Engineer: The target is the copper chaperone CopZ, from the Terrabacteria group: MANKTITLDVTGMSCDGCVKAVRAALTGVEGVSEADVNLESHTAVVTYDDSTATVETMIAEVEDFGYGAARQN

The starting antibody Fv, numbered sequentially along its heavy chain (HC) and light chain (LC), is: VH: DVKLVESGGGLVKLGGSLKLSCAASGFDLKDHILSWVRQTPEKRLELVAVIAGKISLTYYPDTVKGRFTISRDNAQNTLYLQMSSLKSEDTALYYCARFYFRIGTYEAYWGQGTTLTVSS VL: DVVMTQTPLSLPVSLGDQASISCRSSQSLSDYNGKKFLHWYLQKPGQSPKLLIYKASNRASGVPDRFSGSGSGTDFTLKISRVEAEDLGVYFCSQKLHMYLTFGGGTKLEIK

The predicted pose of the binder on its target:
């Protein structure tokens, strides 16, 4: 099993439409297989292939959709 | 080189319909956020439609929701705006635009625009 | 909707002057990490808008360093340290939250 999981803090989500947009941004990144976006906790749990996708690319794509994102420590 | 070319504008009667096209070259439409932005005669810029992501997630402001539909044909690399129930306030220059803002990379491309005039 | 208010609407200058344009938003455009979703465009006469500054302070490719952007939260400023003829046109600020784009009303930079 080669996939990794990371949690991102996501800011600016206020509705179900926002969740759908953030999920679309993350799953549009090559190498991301799943994105579990949670409105109440303001997080996204992303399953990805770390040889293909980078966290920096995930964050950049979420920001391009107009939301904030950062790696959760 | 990225290029966006709008077409299909013209004179339309109140309540009429018109479909705008935007031919894209230099990139594939399928993976990008693409927008229609109009510039009114007063020179204000207004977003009228967005399509984003592989699942074609769409957004419309309330001023056009239910009247305008954004779509794309990935095989022809063409973006569309179907407009219906046109009002005088829809008179504008319509731009096809691509916005892409990332850390270390930025792009914002606008076509030349195509004019819609709505007459009584 | 996020309302963007630009001032002034018209800014007459002489070549070589400094120029300053203000943009205020109805909601914060800064996230918790300090990232800013505010952009500036220049529309020269007869042309479509072109990106000038992205994320409040980053110059787009080919934009001279006499242009600078600053601000956070709801208040943002674009400055031109020495205006040149090629800088004339209409400046728009814009926000891009939630795939939404809204624009300020524009500031026309023109010769006195």
């Amino acid at each position: 099993m080669a996939n990794k999981t990371i949690t991102l803090d996501v800011t600016g989500m206020s509705c179900d439409g926002c969740v759908k947009a953030v999920r679309a941004a993350l799953t549009g990144v090559e190498g991301v297989s799943e994105a579990d976006v949670n409105l109440e906790s303001h997080t996204a749990v992303v399953t990805y292939d770390d040889s293909t996708a980078t966290v920096e690319t995930m964050i950049a794509e979420v920001e391009d959709f107009g939301y904030g994102a950062a790696r959760q420590n | 080189d990225v290029k966006l070319v709008e077409s299909g504008g013209g004179l339309v009667k109140l309540g009429g319909s018109l479909k705008l096209s935007c031919a894209a070259s230099g990139f594939d439409l399928k993976d990008h956020i693409l927008s229609w932005v109009r510039q009114t005669p007063e020179k204000r810029l207004e977003l009228v439609a967005v399509i984003a992501g592989k699942i074609s997630l769409t957004y419309y402001p309330d001023t056009v929701k239910g009247r305008f539909t954004i779509s794309r044909d990935n095989a022809q690399n063409t973006l569309y705006l179907q407009m219906s129930s046109l009002k005088s306030e829809d008179t504008a220059l319509y731009y096809c635009a691509r916005f892409y803002f990332r850390i270390g990379t930025y792009e914002a491309y606008w076509g030349q625009g195509t004019t819609l005039t709505v007459s009584s | 909707d996020v309302v963007m208010t630009q001032t002034p609407l018209s800014l007459p200058v002489s070549l070589g002057d400094q120029a300053s344009i203000s943009c205020r938003s109805s909601q914060s455009l800064s996230d918790y990490n300090g990232k800013k979703f505010l952009h500036w465009y220049l529309q020269k006469p007869g042309q479509s808008p072109k990106l000038l500054i992205y994320k409040a302070s980053n110059r787009a490719s080919g934009v001279p360093d006499r242009f600078s952007g600053s601000g956070s939260g709801t208040d943002f400023t674009l400055k031109i340290s020495r205006v040149e003829a090629e800088d004339l046109g209409v400046y728009f600020c814009s926000q891009k939250l939630h795939m939404y784009l809204t624009f300020g009303g524009g500031t026309k930079l023109e010769i006195k």

Analyst: Every structure and binding effect here is a model's prediction, with no measurement behind it.

Engineer: The first mutant changes HC isoleucine 33 and LC histidine 98 to asparagine. Ile33 rests on target Asp64 and Phe65; His98 hydrogen-bonds to the target's Gly12 and Gly66 backbones and touches Tyr67. Is predicted binding diminished?

Analyst: No, it is about the same, so neither edit stays. HC Asn33 gains hydrogen bonds to target Asp64, while LC Asn98 loses target Gly12. Gain and loss may cancel.

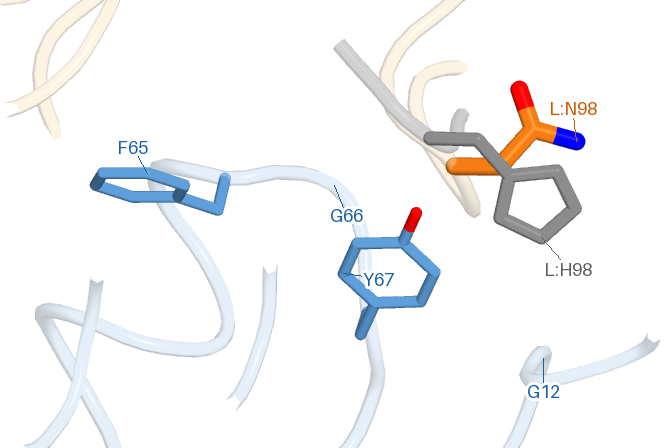
LC histidine 98 to asparagine near target Gly12, Gly66 and Tyr67, with the old side chain gray, the new orange and the target blue. Each close-up shows one of several predicted models, with close polar atoms joined by dashes; the text goes by what most predictions agree on, which may be fewer bonds.

Engineer: LC Tyr32 lies against target Thr11. How does tyrosine 32 to isoleucine affect computed binding favourability?

Analyst: It is essentially unaffected, and the parent sequence stands. Isoleucine only grazes Thr11, suggesting the ring contributes little.

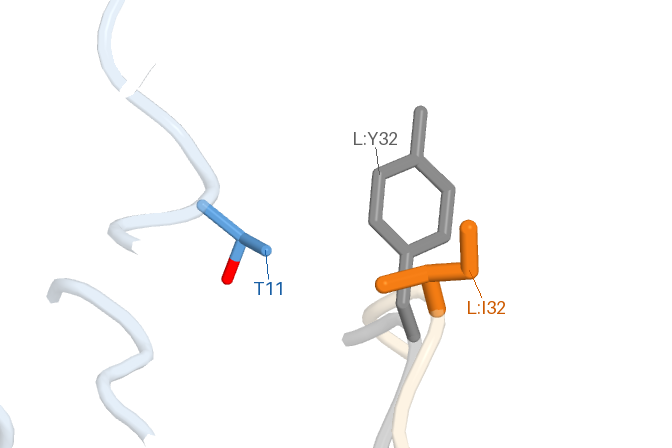
LC tyrosine 32 to isoleucine beside target Thr11.

Engineer: HC Lys54 just brushes target Gly28. Rate lysine 54 to tyrosine: helps, hurts or neutral?

Analyst: Neutral in the prediction, so it is set aside. The ring settles on Gly28, but LC Lys96 loses its salt bridge to target Asp64, perhaps offsetting that.

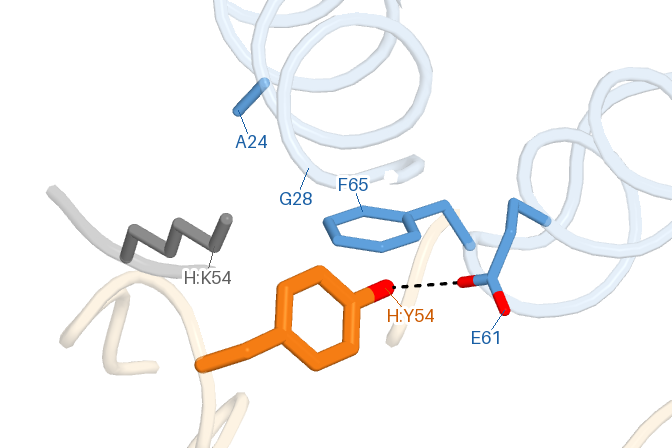
HC lysine 54 to tyrosine near target Gly28, Glu61 and Phe65.

Engineer: Does LC tyrosine 32 to isoleucine with LC histidine 98 to glutamine enhance predicted binding? These are the positions facing target Thr11 and the Gly12 and Gly66 loops.

Analyst: Yes, and this becomes the parent sequence. Gln98 keeps histidine's hydrogen bonds, adds one to target Ser14 and touches Cys18. Since Ile32 alone is neutral, glutamine probably supplies the gain, reaching farther than asparagine can.

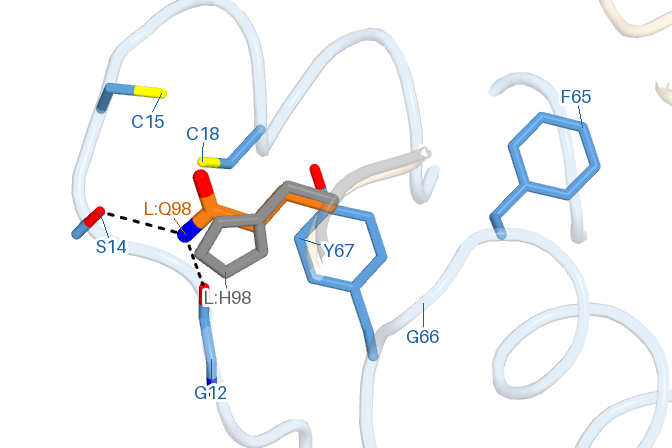
LC histidine 98 to glutamine among target Gly12, Ser14, Cys18 and Tyr67.

Engineer: Next come HC leucine 57 to alanine, LC asparagine 33 to aspartate and LC lysine 35 to arginine. Leu57 contacts target Lys20 and Ala21, Asn33 skims Ala70, and Lys35 bonds to Glu63 and the Ala69 backbone. Is modelled binding diminished?

Analyst: Yes, greatly, and all are dropped. No reliable complex emerges. Losing leucine's bulk could matter, but the edits can't be separated.

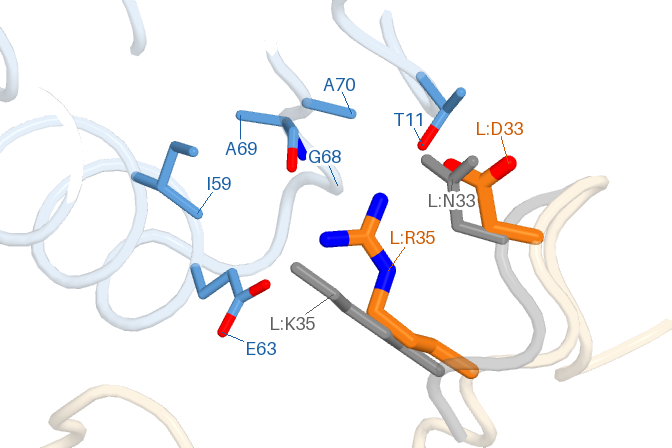
LC lysine 35 to arginine and asparagine 33 to aspartate, overlaid on the parent's pose near target Glu63, Ala69 and Ala70.

Engineer: HC Gly53 hardly meets target Phe65. What does glycine 53 to lysine do to computed favourability?

Analyst: It goes down, so the parent sequence stays. Lysine forms salt bridges with target Glu61 and Asp64, which look attractive and leave the loss unexplained.

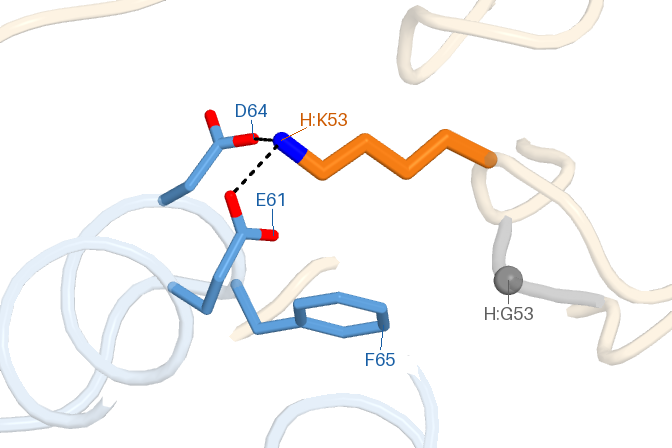
HC glycine 53 to lysine near target Glu61, Asp64 and Phe65.

Engineer: Rate HC glycine 53 to lysine combined with HC tyrosine 100 to serine and LC lysine 96 to tyrosine. Tyr100 now only grazes target Asp64, while Lys96 has a salt bridge and hydrogen bond to it.

Analyst: It helps, by prediction, and all three carry forward. Lys53 makes the same bridges and leans on target Phe65, Ser100 stays marginal, and Tyr96 covers target Gly66. Perhaps Lys53 pays off once Lys96 stops competing for Asp64, but no edit earns individual credit.

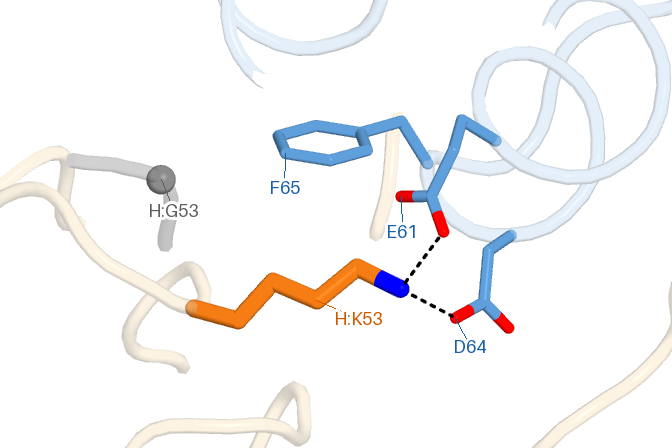
HC glycine 53 to lysine facing target Glu61, Asp64 and Phe65.

Engineer: HC Ile33 sits on target Phe65, and HC Arg102 pairs with target Asp64. Does isoleucine 33 to tyrosine with arginine 102 to aspartate enhance modelled binding?

Analyst: No, it reduces it sharply, leaving no dependable pose, and both are discarded. Aspartate may be repelled by the acidic helix, tyrosine may crowd Phe65, or both.

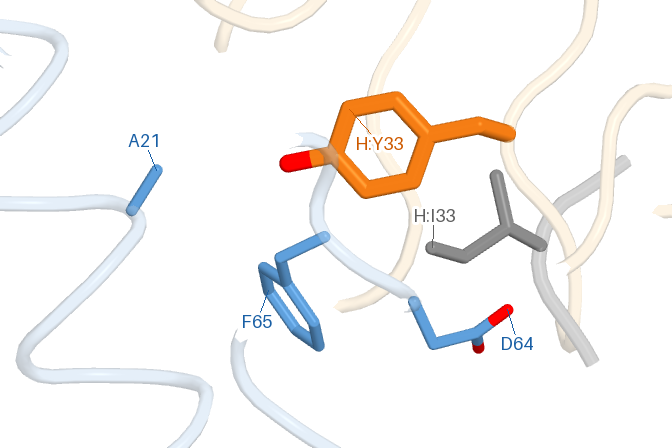
HC isoleucine 33 to tyrosine near target Ala21, Asp64 and Phe65.

Engineer: HC Lys54 still just brushes target Gly28. Does lysine 54 to tyrosine diminish predicted binding in this parent sequence?

Analyst: No, it enhances it and is kept. The ring contacts target Gly28 and Phe65 and hydrogen-bonds to Glu61. The same edit is neutral earlier, so the intervening changes presumably let it sit better.

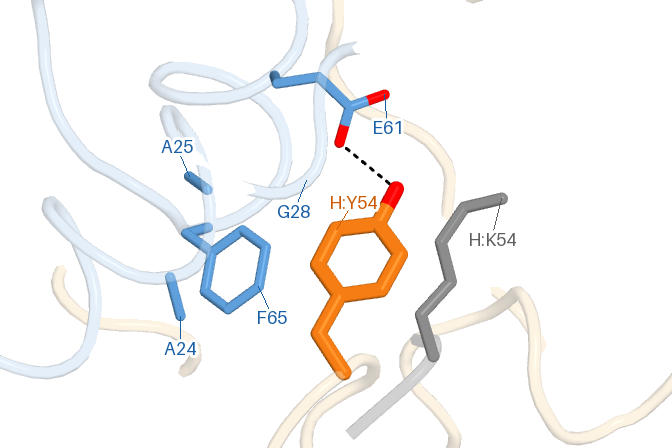
HC lysine 54 to tyrosine among target Ala25, Gly28, Glu61 and Phe65.

Engineer: LC Leu101 makes no lasting target contact. How does leucine 101 to threonine affect computed favourability?

Analyst: It goes up, giving a new parent sequence. Threonine makes no lasting contact either. HC Tyr54 gains packing against target Ala25 and Glu61, while several polar contacts elsewhere disappear. The effect seems indirect, and the contacts don't settle why.

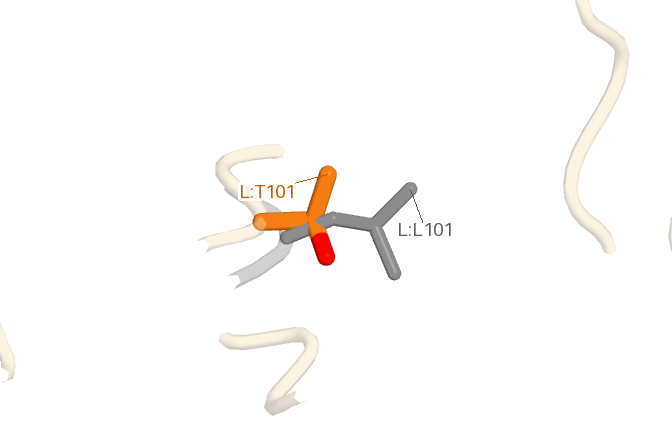
LC leucine 101 to threonine, with no target residue close enough to draw.

Engineer: Rate HC phenylalanine 101 to arginine, LC asparagine 33 to threonine and LC glutamine 98 to glutamate together. Phe101 skims target Glu63 and Asp64, Asn33 skims Thr11 and Ala70, and Gln98 bonds to Gly12, Ser14 and Gly66.

Analyst: They hurt badly in the prediction, with no trustworthy pose, so none stays. Glutamate lacks glutamine's side-chain hydrogen-bond donor, which is one possible cause among the three edits.

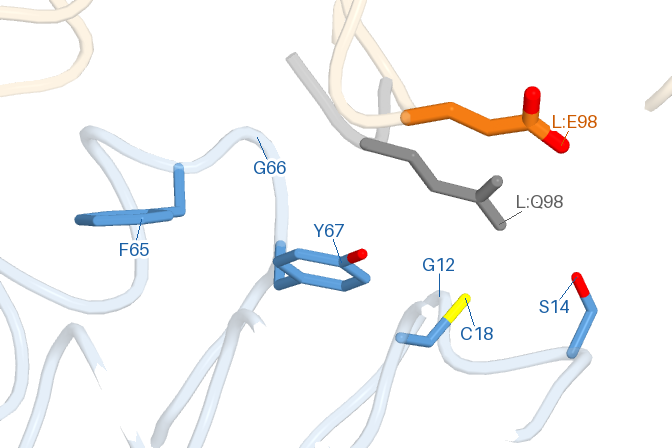
LC glutamine 98 to glutamate, overlaid on the parent's pose near target Gly12, Ser14 and Cys18.

Engineer: HC Ile103 nestles against target Ile59 and Glu63, with a backbone hydrogen bond to Glu63. Does isoleucine 103 to aspartate enhance predicted binding?

Analyst: No, it reduces it greatly and is rejected. Asp103 loses steady contact, and HC Arg102 comes off target Ala60 and Glu63. A carboxylate probably suits neither hydrophobic Ile59 nor acidic Glu63.

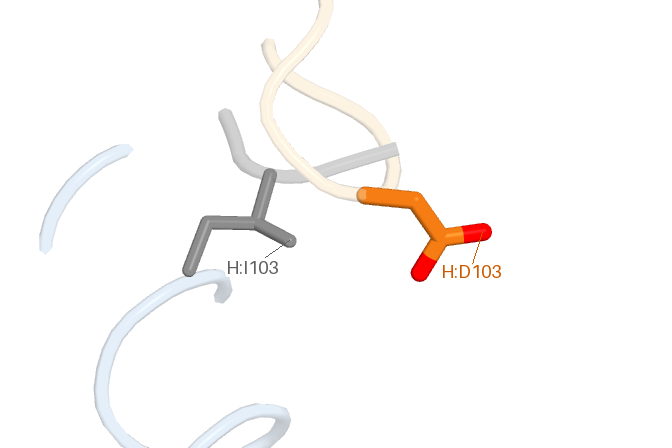
HC isoleucine 103 to aspartate, the parent overlaid on the mutant's pose, with no target residue close enough to draw.

Engineer: LC Tyr96 covers target Gly66 and now hydrogen-bonds to the Asp64 backbone. Is computed binding diminished by tyrosine 96 to methionine?

Analyst: Yes, severely, so tyrosine stays. Methionine finds no stable contact, the pose shifts, and HC Tyr54 loses its bond to target Glu61. The flat ring and its hydroxyl likely help hold the orientation.

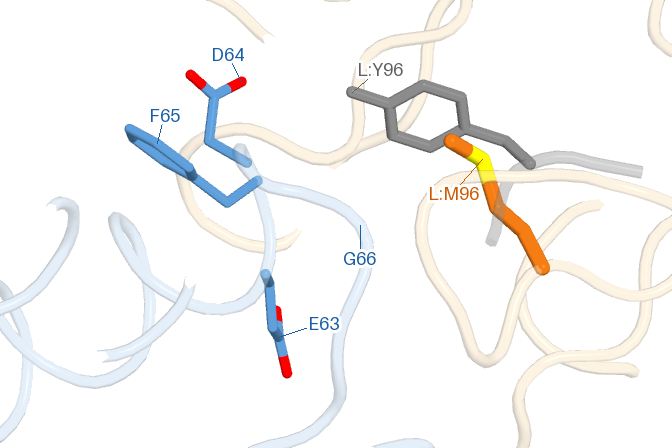
LC tyrosine 96 to methionine near target Asp64 and Gly66.

Engineer: HC Leu57 rests on target Ala21. How does leucine 57 to asparagine affect predicted favourability?

Analyst: It falls steeply, and leucine is retained. Asparagine merely skirts target Gly17 and Lys20, and HC Arg102 loses a salt bridge to target Glu61. A polar amide is probably a poor partner for alanine's methyl group.

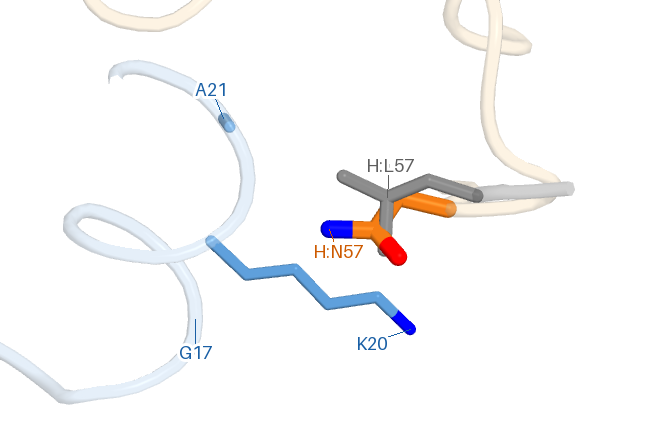
HC leucine 57 to asparagine near target Gly17, Lys20 and Ala21.

Engineer: Rate HC isoleucine 103 to aspartate with LC phenylalanine 37 to leucine. Ile103 contacts target Ile59 and Glu63, and Phe37 contacts Tyr67.

Analyst: It hurts modelled binding, and both are dropped. Neither new residue holds a contact, and LC Asp31 ends up near like-charged target Glu63. The loss is smaller than with Asp103 alone, which the contacts don't explain.

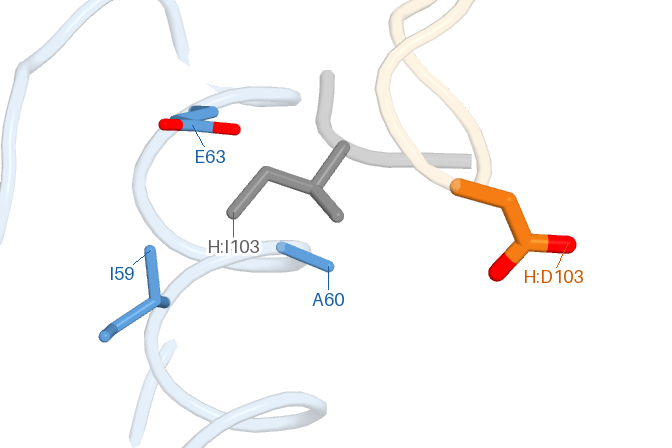
HC isoleucine 103 to aspartate near target Ile59, Ala60 and Glu63.

Engineer: Does HC leucine 57 to methionine with LC methionine 99 to phenylalanine enhance predicted binding? Leu57 meets target Ala21; Met99 lies on target Phe65, and their backbones hydrogen-bond.

Analyst: No, it reduces it heavily, so the parent sequence stands. Met57 keeps Ala21, but Phe99 moves its backbone bond to target Gly66 and its packing to Tyr67. That slip suggests the ring fits poorly, though neither edit is isolated.

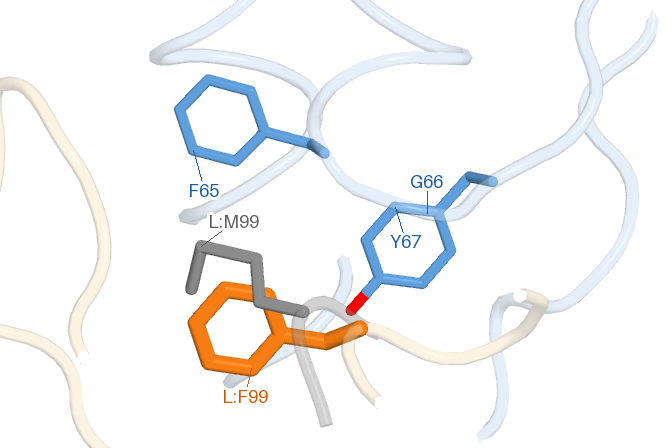
LC methionine 99 to phenylalanine beside target Phe65, Gly66 and Tyr67.

Engineer: HC Ser100 is at the edge of contact with target Asp64. Does serine 100 to threonine diminish computed binding?

Analyst: Yes, so serine stays. Threonine is just as marginal, and HC Tyr54 loses packing on target Glu61. The branched side chain may nudge the loop, but the contacts give no clear cause.

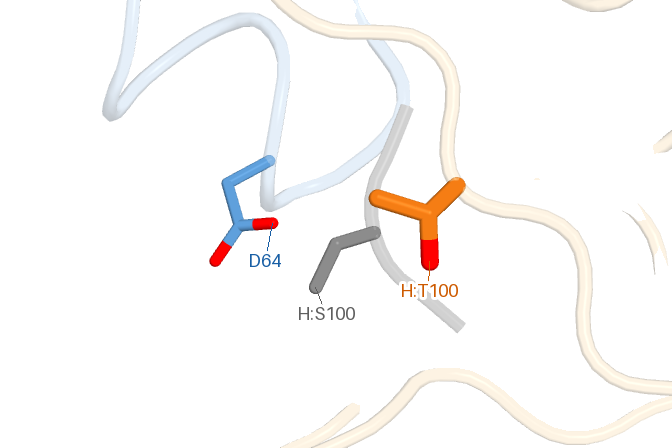
HC serine 100 to threonine beside target Asp64.

Engineer: Take HC phenylalanine 101 to threonine, LC asparagine 33 to aspartate and LC glutamine 98 to asparagine. Phe101 grazes target Glu63 and Asp64, Asn33 grazes Thr11 and Ala70, and Gln98 links Gly12, Ser14 and Gly66. How is predicted favourability affected?

Analyst: It goes down, and none is kept. Thr101 touches target Glu63, Asp33 pairs with Arg71, and Asn98 trades its hydrogen bonds for one to Thr11. The pose shifts, and HC Lys53 loses target Glu61. The new contacts apparently cannot repay those lost.

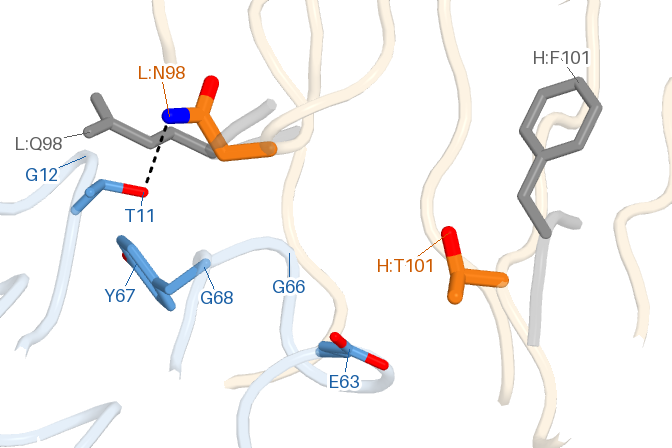
LC glutamine 98 to asparagine and HC phenylalanine 101 to threonine near target Thr11, Glu63 and Tyr67, the parent overlaid on the mutant's pose.

Engineer: Which design is best overall?

Analyst: The one carrying HC Lys53, Tyr54 and Ser100 with LC Ile32, Tyr96, Gln98 and Thr101. Its modelled interface is confident, and it is predicted to bind far better than the start: VH: DVKLVESGGGLVKLGGSLKLSCAASGFDLKDHILSWVRQTPEKRLELVAVIAKYISLTYYPDTVKGRFTISRDNAQNTLYLQMSSLKSEDTALYYCARFSFRIGTYEAYWGQGTTLTVSS VL: DVVMTQTPLSLPVSLGDQASISCRSSQSLSDINGKKFLHWYLQKPGQSPKLLIYKASNRASGVPDRFSGSGSGTDFTLKISRVEAEDLGVYFCSQYLQMYTTFGGGTKLEIK

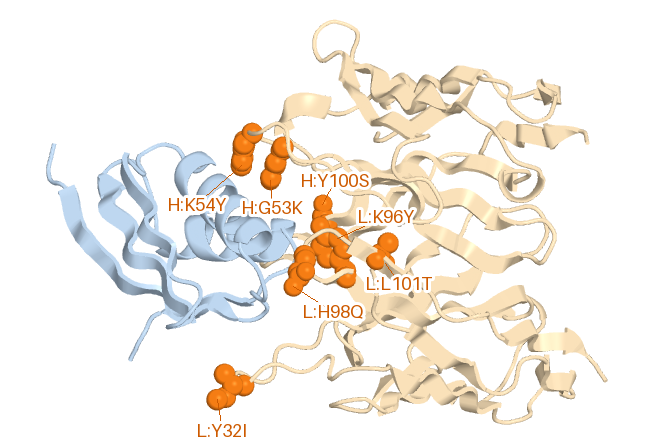
The final complex, with the target pale blue, the binder pale orange and changed side chains as orange spheres.

Engineer: What does this target want from a binder?

Analyst: The predictions favour positive charge from HC Lys53, HC Arg102 and LC Lys35 against the target's acidic Glu61, Glu63 and Asp64, although Lys53 is favoured only alongside other edits. They favour hydrophobic side chains at HC 57 against target Ala21 and HC 103 against target Ile59, with HC Ile33 and LC Met99 on target Phe65. Tyrosines at HC 54 and LC 96 combine packing over target glycines with hydrogen bonds, and LC Gln98 has the reach to join the target's two loops.

They disfavour aspartate at HC 103, asparagine at HC 57, methionine at LC 96 and threonine at HC 100. Mutants that displace the pose also fare poorly, even when they make new contacts.